# An antibody Fv against a halobacterial TRAM domain protein

The target is a TRAM domain-containing protein from Halobacteria, possibly a single domain of it.

Target sequence: MTLTRSDVERGDRVVVSFADDDEEEYAGEVTGLAEHRIRIEPDASVVTRIRVGVDDAGQPAGARVETHHRELTREVADLEFEG

Starting Fv: VH: EVKLHQSGAELVNPGASVKISCKAPGYTLTDNYIEWVKQRPGHGLEWIGEIYAGDGNTNYNEKFKDKATFTADTSSNTAYMQLSSLTSDDSAVYYCAKLSVTYWGQGTTVTVSS VL: DIELTQSPSSMYASLGERVTITCKASQDEDWDINWFQQKPGKSPKTLIYHVSKLHDGVPSRFSGSGSGQDYSLIISSLEFEDMGIYYCLQNEDKPWTFGGGTKLELK

Co-folded model of the target and the binder:
Amino acid sequence: MTLTRSDVERGDRVVVSFADDDEEEYAGEVTGLAEHRIRIEPDASVVTRIRVGVDDAGQPAGARVETHHRELTREVADLEFEG
Amino acid sequence: EVKLHQSGAELVNPGASVKISCKAPGYTLTDNYIEWVKQRPGHGLEWIGEIYAGDGNTNYNEKFKDKATFTADTSSNTAYMQLSSLTSDDSAVYYCAKLSVTYWGQGTTVTVSS
Amino acid sequence: DIELTQSPSSMYASLGERVTITCKASQDEDWDINWFQQKPGKSPKTLIYHVSKLHDGVPSRFSGSGSGQDYSLIISSLEFEDMGIYYCLQNEDKPWTFGGGTKLELK
């Protein structure tokens, strides 16, 4: 169900959800990729960047979620293509 | 306005240690990473690493892993960097910063006597 | 480590001139490039984050752009207070790395 690192390319539209709040999710564009990280620029103005960490198997795990005033680590529940 | 306030200048002997503080009044330290940066004339700016005070997680630039140690005290809303085994190469201005180096402290000058 | 090469290392420019400072990354990825201004004796001040986003309180004459390996900071019309050293930073791939700086002086 959850996308892995190898499933995504720059420019893909994705939706990220979090384990600590199953109703909170952000749609956005994949803007950067590294072996263990997926960078997403969300559509929402309050969240300015999401950097999803991935494990050695390519599975999403933690994410750094940046707002204008804070940067929090959150556990990723799901990563899917939008639409 | 978010401001990071650092401890004052240090003049120290070779081989000693120094501990620099970074206070973050007006926001919660546990909701942020604190970054540490070194600036020397002729060597530019170098990222030393970061600490997330919420869980104590640290990430060090490999170059500095045996030089710098990060801690945080959430009760005083203060992050710390300790520099050990000081040499003249450690003489620099050290900055703390947050939001991926978006906001900067005023800097702390460390001078190691030769 | 990702190397950021700034050009030029120093320059002179006149008031009202359009100034372009470049930052070239050692690998061809879409980097999250940030730009800072540092005045003598002061800490750096953020101008641009996330390649092109203007930091709060920064004059609109500053802008950023780029992709792949090539990124630029543009000052559309140079003002007296724009003198200083400009740095780029990538804060994507650890260790995070800065460009070597560009010293901007008024003619």

Binder residues are marked HC (heavy chain) or LC (light chain) and numbered sequentially along each chain. Unmarked residues belong to the target. All structures, and all gains or losses in binding, are computed rather than measured.

The starting Fv lies across an arginine-rich sheet and a neighbouring loop. The LC faces Arg10, Arg37, Arg39 and Arg49, while the HC covers Arg64 and the stretch from His69 to Thr73. Each variant is made from the reference, the best design so far, and compared with it.

## The arginine-rich face and its edge

The first variant combines HC N32S/S100G with LC D32Y/D93F. HC Asn32 hydrogen-bonds to the Glu71 backbone, and HC Ser100 to Arg49, Arg51 and Glu71. LC Asp32 and LC Asp93 form salt bridges with Arg49 and Arg37, respectively. For this variant, binding probably deteriorates sharply. No reliable pose emerges, plausibly because so many polar partners disappear together.

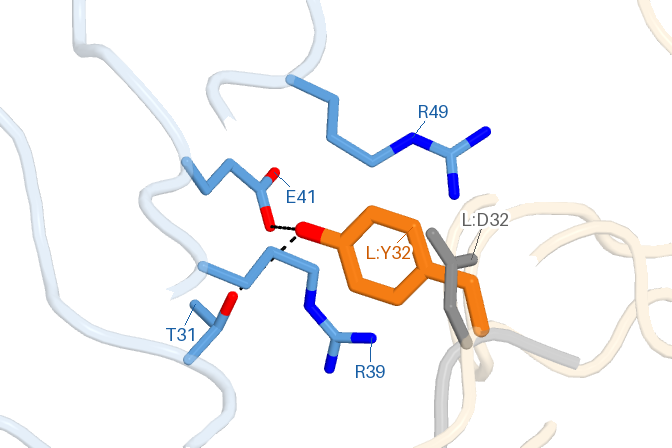
LC D32Y near Arg39, Glu41 and Arg49, with the old side chain gray, the new one orange and target residues blue. Only one of the repeated predictions is pictured each time, with dashes for its possible hydrogen bonds; the text counts only contacts that most of the models share.

HC D31F with LC K94I replaces an aspartate that pairs with Arg70 and touches Glu71 and Leu72, and a lysine near the like-charged Arg64. The pair is predicted to render the binder less potent. HC Phe31 keeps only the Leu72 packing, LC Ile94 grazes Arg37, and HC Ser100 loses its bonds to both arginines. These losses may outweigh any relief of repulsion.

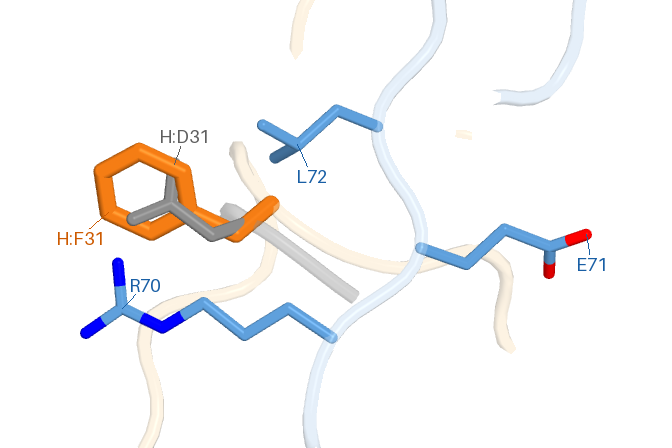
HC D31F beside Arg70, Glu71 and Leu72.

HC E50W/S100G with LC E29D alters the HC Glu50 salt bridge to Arg64, the bonding HC Ser100, and a glutamate that brushes Arg10 and Leu33. The predicted grip loosens greatly, and the Fv cannot be placed with confidence. Neither tryptophan nor glycine can reproduce the lost side-chain bonds, a likely cause.

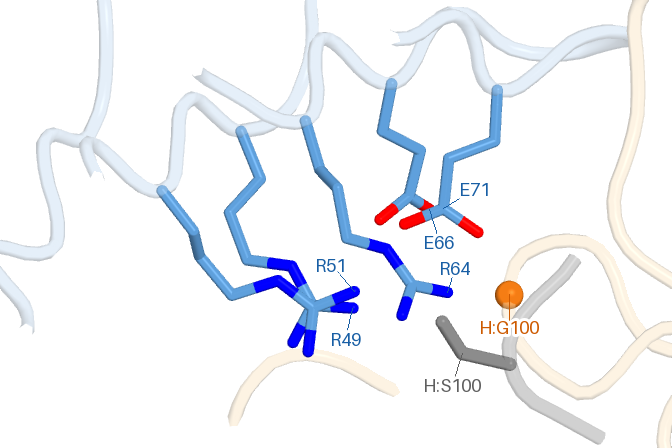
HC S100G, overlaid on the reference pose, among Arg49, Arg51 and Glu71.

HC E50T/Y52N/L99S accompanies LC N91F. Besides HC Glu50, this changes HC Tyr52, resting on Leu72 and Thr73; HC Leu99, resting on His69 and Arg70; and LC Asn91, bonded to Arg49 and Arg51. Binding probably deteriorates severely. The pose is uncertain, and blame cannot be divided among the lost charge, packing and hydrogen bonding.

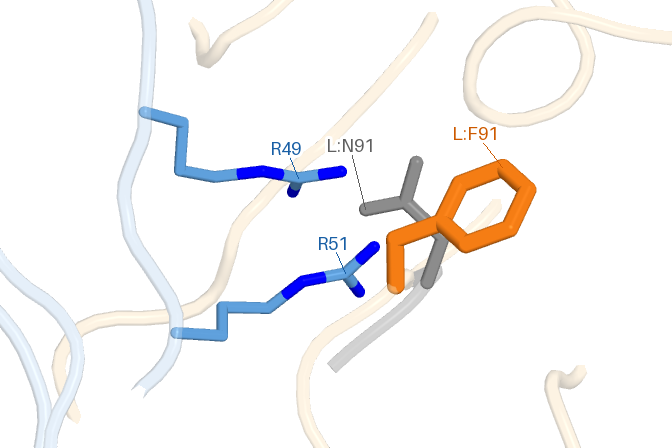
LC N91F, overlaid on the reference pose, beside Arg49 and Arg51.

## The loop around His69

HC N32S/L99N with LC K94L/W96P changes the HC contacts with His69, Arg70 and the Glu71 backbone, along with the LC lysine near Arg64 and the tryptophan lying against it. The set is predicted to render the binder far less potent. No dependable pose results. Nonpolar surface is lost, and proline may also distort CDR-L3.

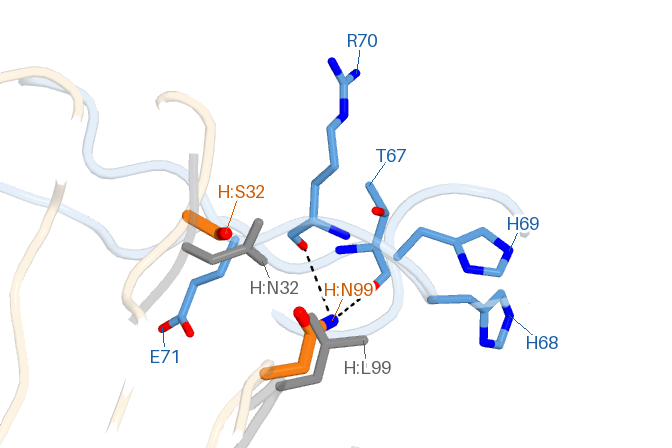
HC L99N and HC N32S beside His69, Arg70 and Glu71.

HC Y27E/L99I changes a tyrosine with no lasting target contact and the leucine against His69 and Arg70. The modelled grip tightens, and this variant becomes the reference. HC Ile99 additionally reaches Glu66 and Glu71, whereas HC Glu27 only skims His69. Isoleucine's branching may fit the loop better, though neither substitution is tested alone.

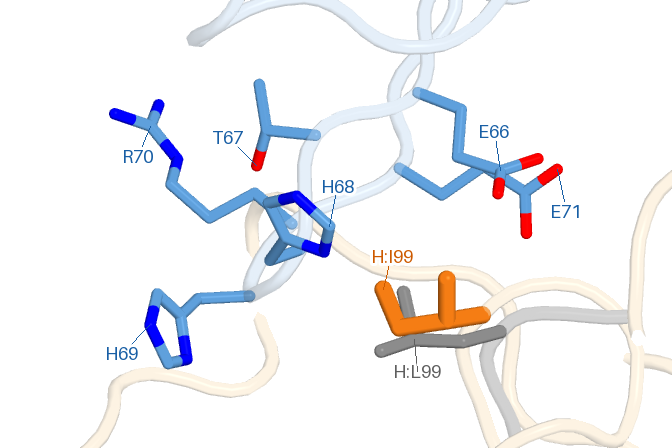
HC L99I against the stretch from Glu66 to Glu71.

Next comes HC Y33F/S100R with LC W31E. HC Tyr33 packs against Arg64 and Glu71 and bonds to Thr73, HC Ser100 links Arg49, Arg51 and Glu71, and LC Trp31 grazes Arg39. Binding probably deteriorates. HC Phe33 now lies on His69 and Arg70, HC Arg100 pairs with Glu66, and LC Glu31 still just grazes Arg39. The new salt bridge apparently cannot offset the lost hydrogen bonds and the broken pairing of HC Glu35 with Arg64.

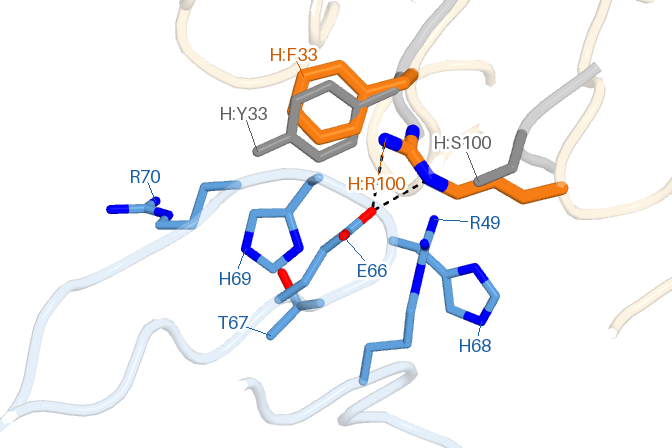
HC Y33F and HC S100R near Glu66, His69 and Arg70, with the old binder overlaid on the new pose.

HC E27S/N32S removes a faint His69 contact and the amide bonded to the Glu71 backbone. It is expected to render the binder less potent. HC Ser27 has no stable contact, and HC Ser32 touches Glu71 without bonding, perhaps because it is too short.

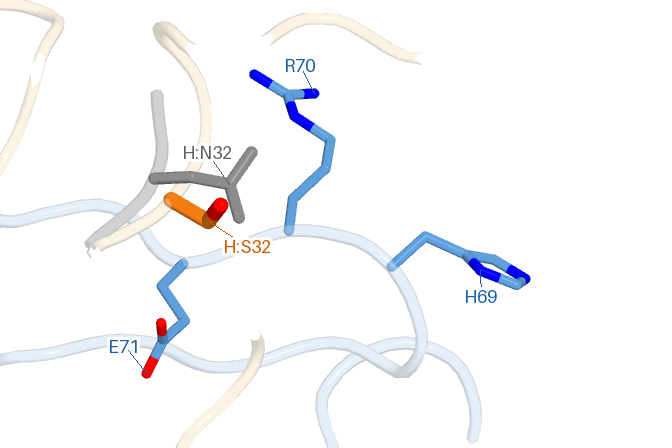
HC N32S beside His69, Arg70 and Glu71.

HC N32D/K98Y replaces side chains bonded to the backbones of Glu71 and His69, respectively. The predicted grip loosens markedly, leaving no trustworthy pose. Aspartate cannot donate a hydrogen bond as asparagine does and may repel Glu71, while tyrosine may not fit the lysine's place.

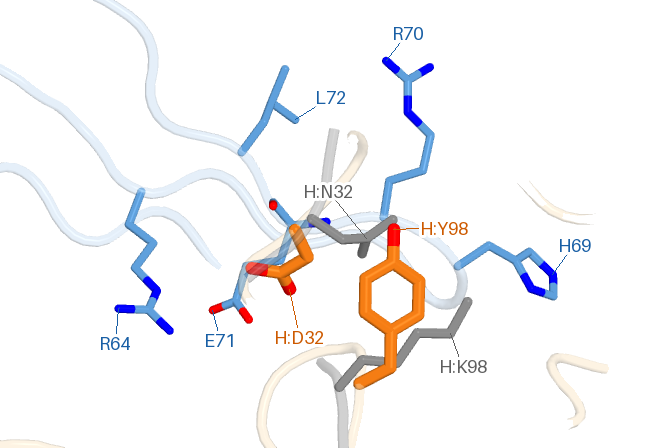
HC N32D and HC K98Y, overlaid on the reference pose, near His69 and Glu71.

HC S100W/Y103P changes the serine between Arg49, Arg51 and Glu71 and a tyrosine bonded to the His68 backbone. Binding probably deteriorates steeply, and placement becomes unreliable. Tryptophan likely overfills the serine's polar site, and proline cannot supply the tyrosine's bond.

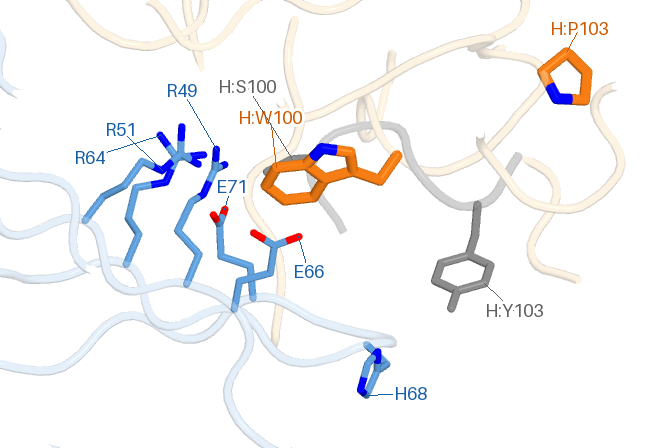
HC S100W and HC Y103P near Arg49, Arg51, His68 and Glu71.

## The CDR-H1 contacts and the central arginines

HC E27Y/N32Q/Y33H comes with LC D30W. The outgoing HC residues skim His69, bond to the Glu71 backbone, and engage Arg64, Glu71 and Thr73, respectively. LC Asp30 pairs with Arg10 and touches Gly32, Leu33 and Arg39. The set is predicted to render the binder more potent, and becomes the reference.

The restored HC Tyr27 packs against and bonds to His69, and HC Gln32 bonds to that residue's backbone. HC His33 still bonds to Glu71 and Thr73 and adds packing on Leu72. LC Trp30 lies against Arg10, without the salt bridge. Closer engagement of His69 through Thr73 may explain the gain, but credit cannot be assigned to one substitution.

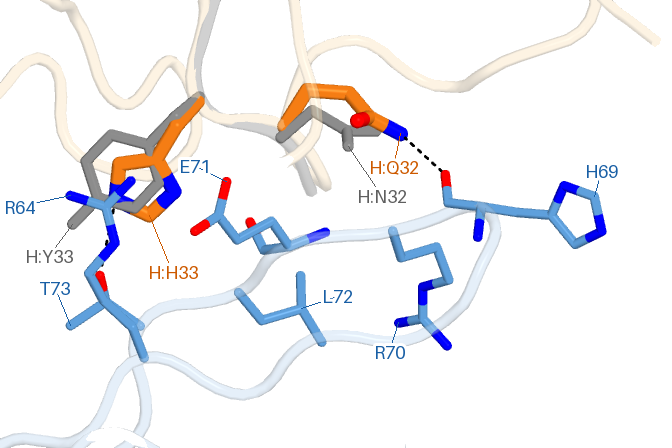
HC Y33H and HC N32Q along His69 to Thr73, with Arg64.

HC E50P/S100D with LC H50R changes a partner of Arg64, the serine bonded to Arg51 and Glu71, and a histidine on Thr48 and Arg49. The computed grip loosens drastically. The pose shifts, HC Pro50 has no lasting contact, and HC Asp100 merely brushes His68. LC Arg50 bonds to Thr48 and Glu66 but sits near the like-charged Arg49. Lost anchoring and repulsion may both contribute.

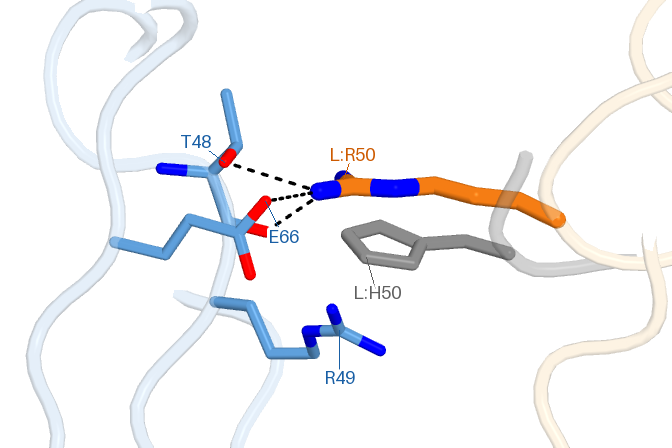
LC H50R among Thr48, Arg49 and Glu66.

HC Y103R with LC D32L replaces a tyrosine now only grazing His68 and an aspartate bridging Arg39 and Arg49. Binding probably deteriorates heavily, with no convincing pose. Removing an acid and adding a base seems ill suited to this positive surface.

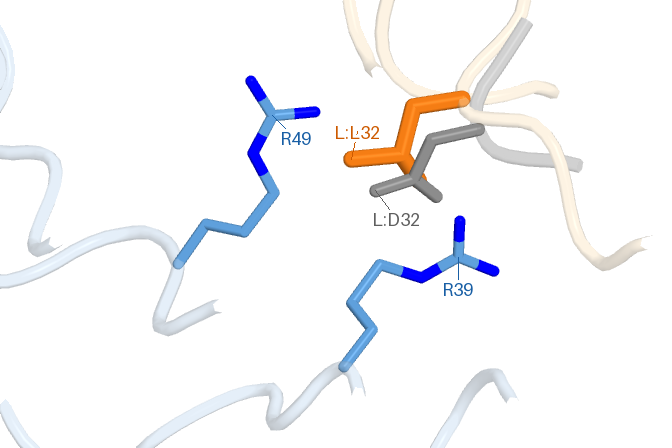
LC D32L beside Arg39 and Arg49.

HC H33F with LC K94L changes the histidine bonded to Glu71 and Thr73 and the lysine near Arg64. The pair is expected to render the binder less potent. HC Phe33 keeps the packing but neither hydrogen bond, HC Tyr52 loses Thr73, and LC Leu94 finds no steady partner. This suggests that HC position 33 needs a polar group on its ring.

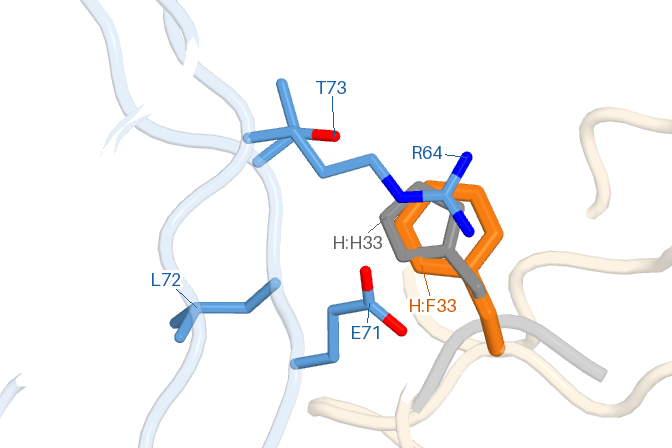
HC H33F beside Arg64, Glu71, Leu72 and Thr73.

## The light-chain loops and CDR-H3

HC Y27L with LC W30Q/D32Q/E92Q replaces the rings on His69 and Arg10 and the acids paired with Arg37, Arg39 and Arg49. The predicted grip loosens dramatically, and the pose is unresolved. Glutamine can hydrogen-bond but lacks charge, so the missing salt bridges are a likely cause.

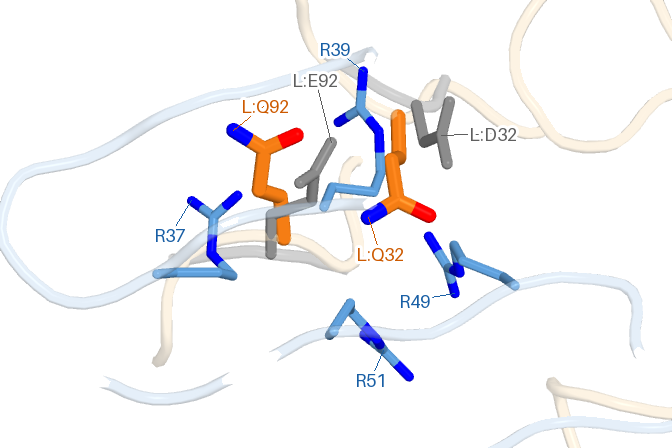
LC E92Q and LC D32Q, overlaid on the reference pose, near Arg37, Arg39 and Arg49.

HC V101L/T102V with LC W96Y changes two residues without steady target contacts and the tryptophan against Arg64. Binding probably improves, and the variant becomes the reference. LC Tyr96 hydrogen-bonds to Arg64, a plausible source of the gain. The new HC residues still make no steady contact, though they could influence the shape of CDR-H3.

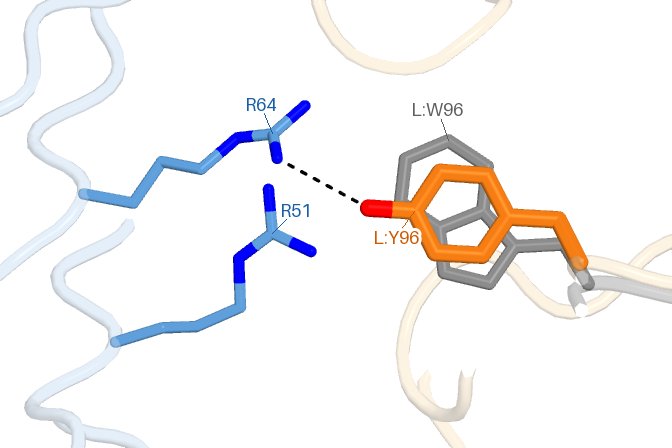
LC W96Y near Arg51 and Arg64.

## The resulting interface

The best design carries HC N32Q/Y33H/L99I/V101L/T102V and LC D30W/W96Y. It is predicted to bind far better than the starting Fv, with a confidently modelled interface.

Final Fv: VH: EVKLHQSGAELVNPGASVKISCKAPGYTLTDQHIEWVKQRPGHGLEWIGEIYAGDGNTNYNEKFKDKATFTADTSSNTAYMQLSSLTSDDSAVYYCAKISLVYWGQGTTVTVSS VL: DIELTQSPSSMYASLGERVTITCKASQDEWWDINWFQQKPGKSPKTLIYHVSKLHDGVPSRFSGSGSGQDYSLIISSLEFEDMGIYYCLQNEDKPYTFGGGTKLELK

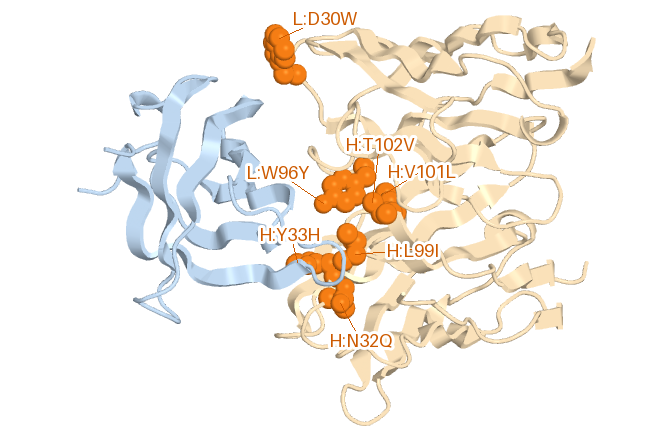
The final complex, with the target pale blue, the binder pale orange and side chains that differ from the start as orange spheres.

Because the substitutions come in groups, preferences at single positions remain inferences. On the arginine-rich face, the predictions favor acids: LC Asp32, LC Glu92 and LC Asp93 for Arg37, Arg39 and Arg49, and HC Glu35 and HC Glu50 for Arg64. They also favor a small hydroxyl side chain at HC 100 and a tyrosine at LC 96 that can bond to Arg64. At Arg10, an aromatic partner can stand in for an acid.

From His68 to Thr73, they favor hydrogen bonds to the exposed backbone combined with close packing. HC Gln32, HC Lys98 and a polar ring such as HC His33 supply bonds, while HC Tyr27, HC Asp31, HC Tyr52 and HC Ile99 supply packing. The changes to avoid are neutralizing the central acids, replacing HC Ser100, shortening HC 32 to serine, and putting phenylalanine at HC 33.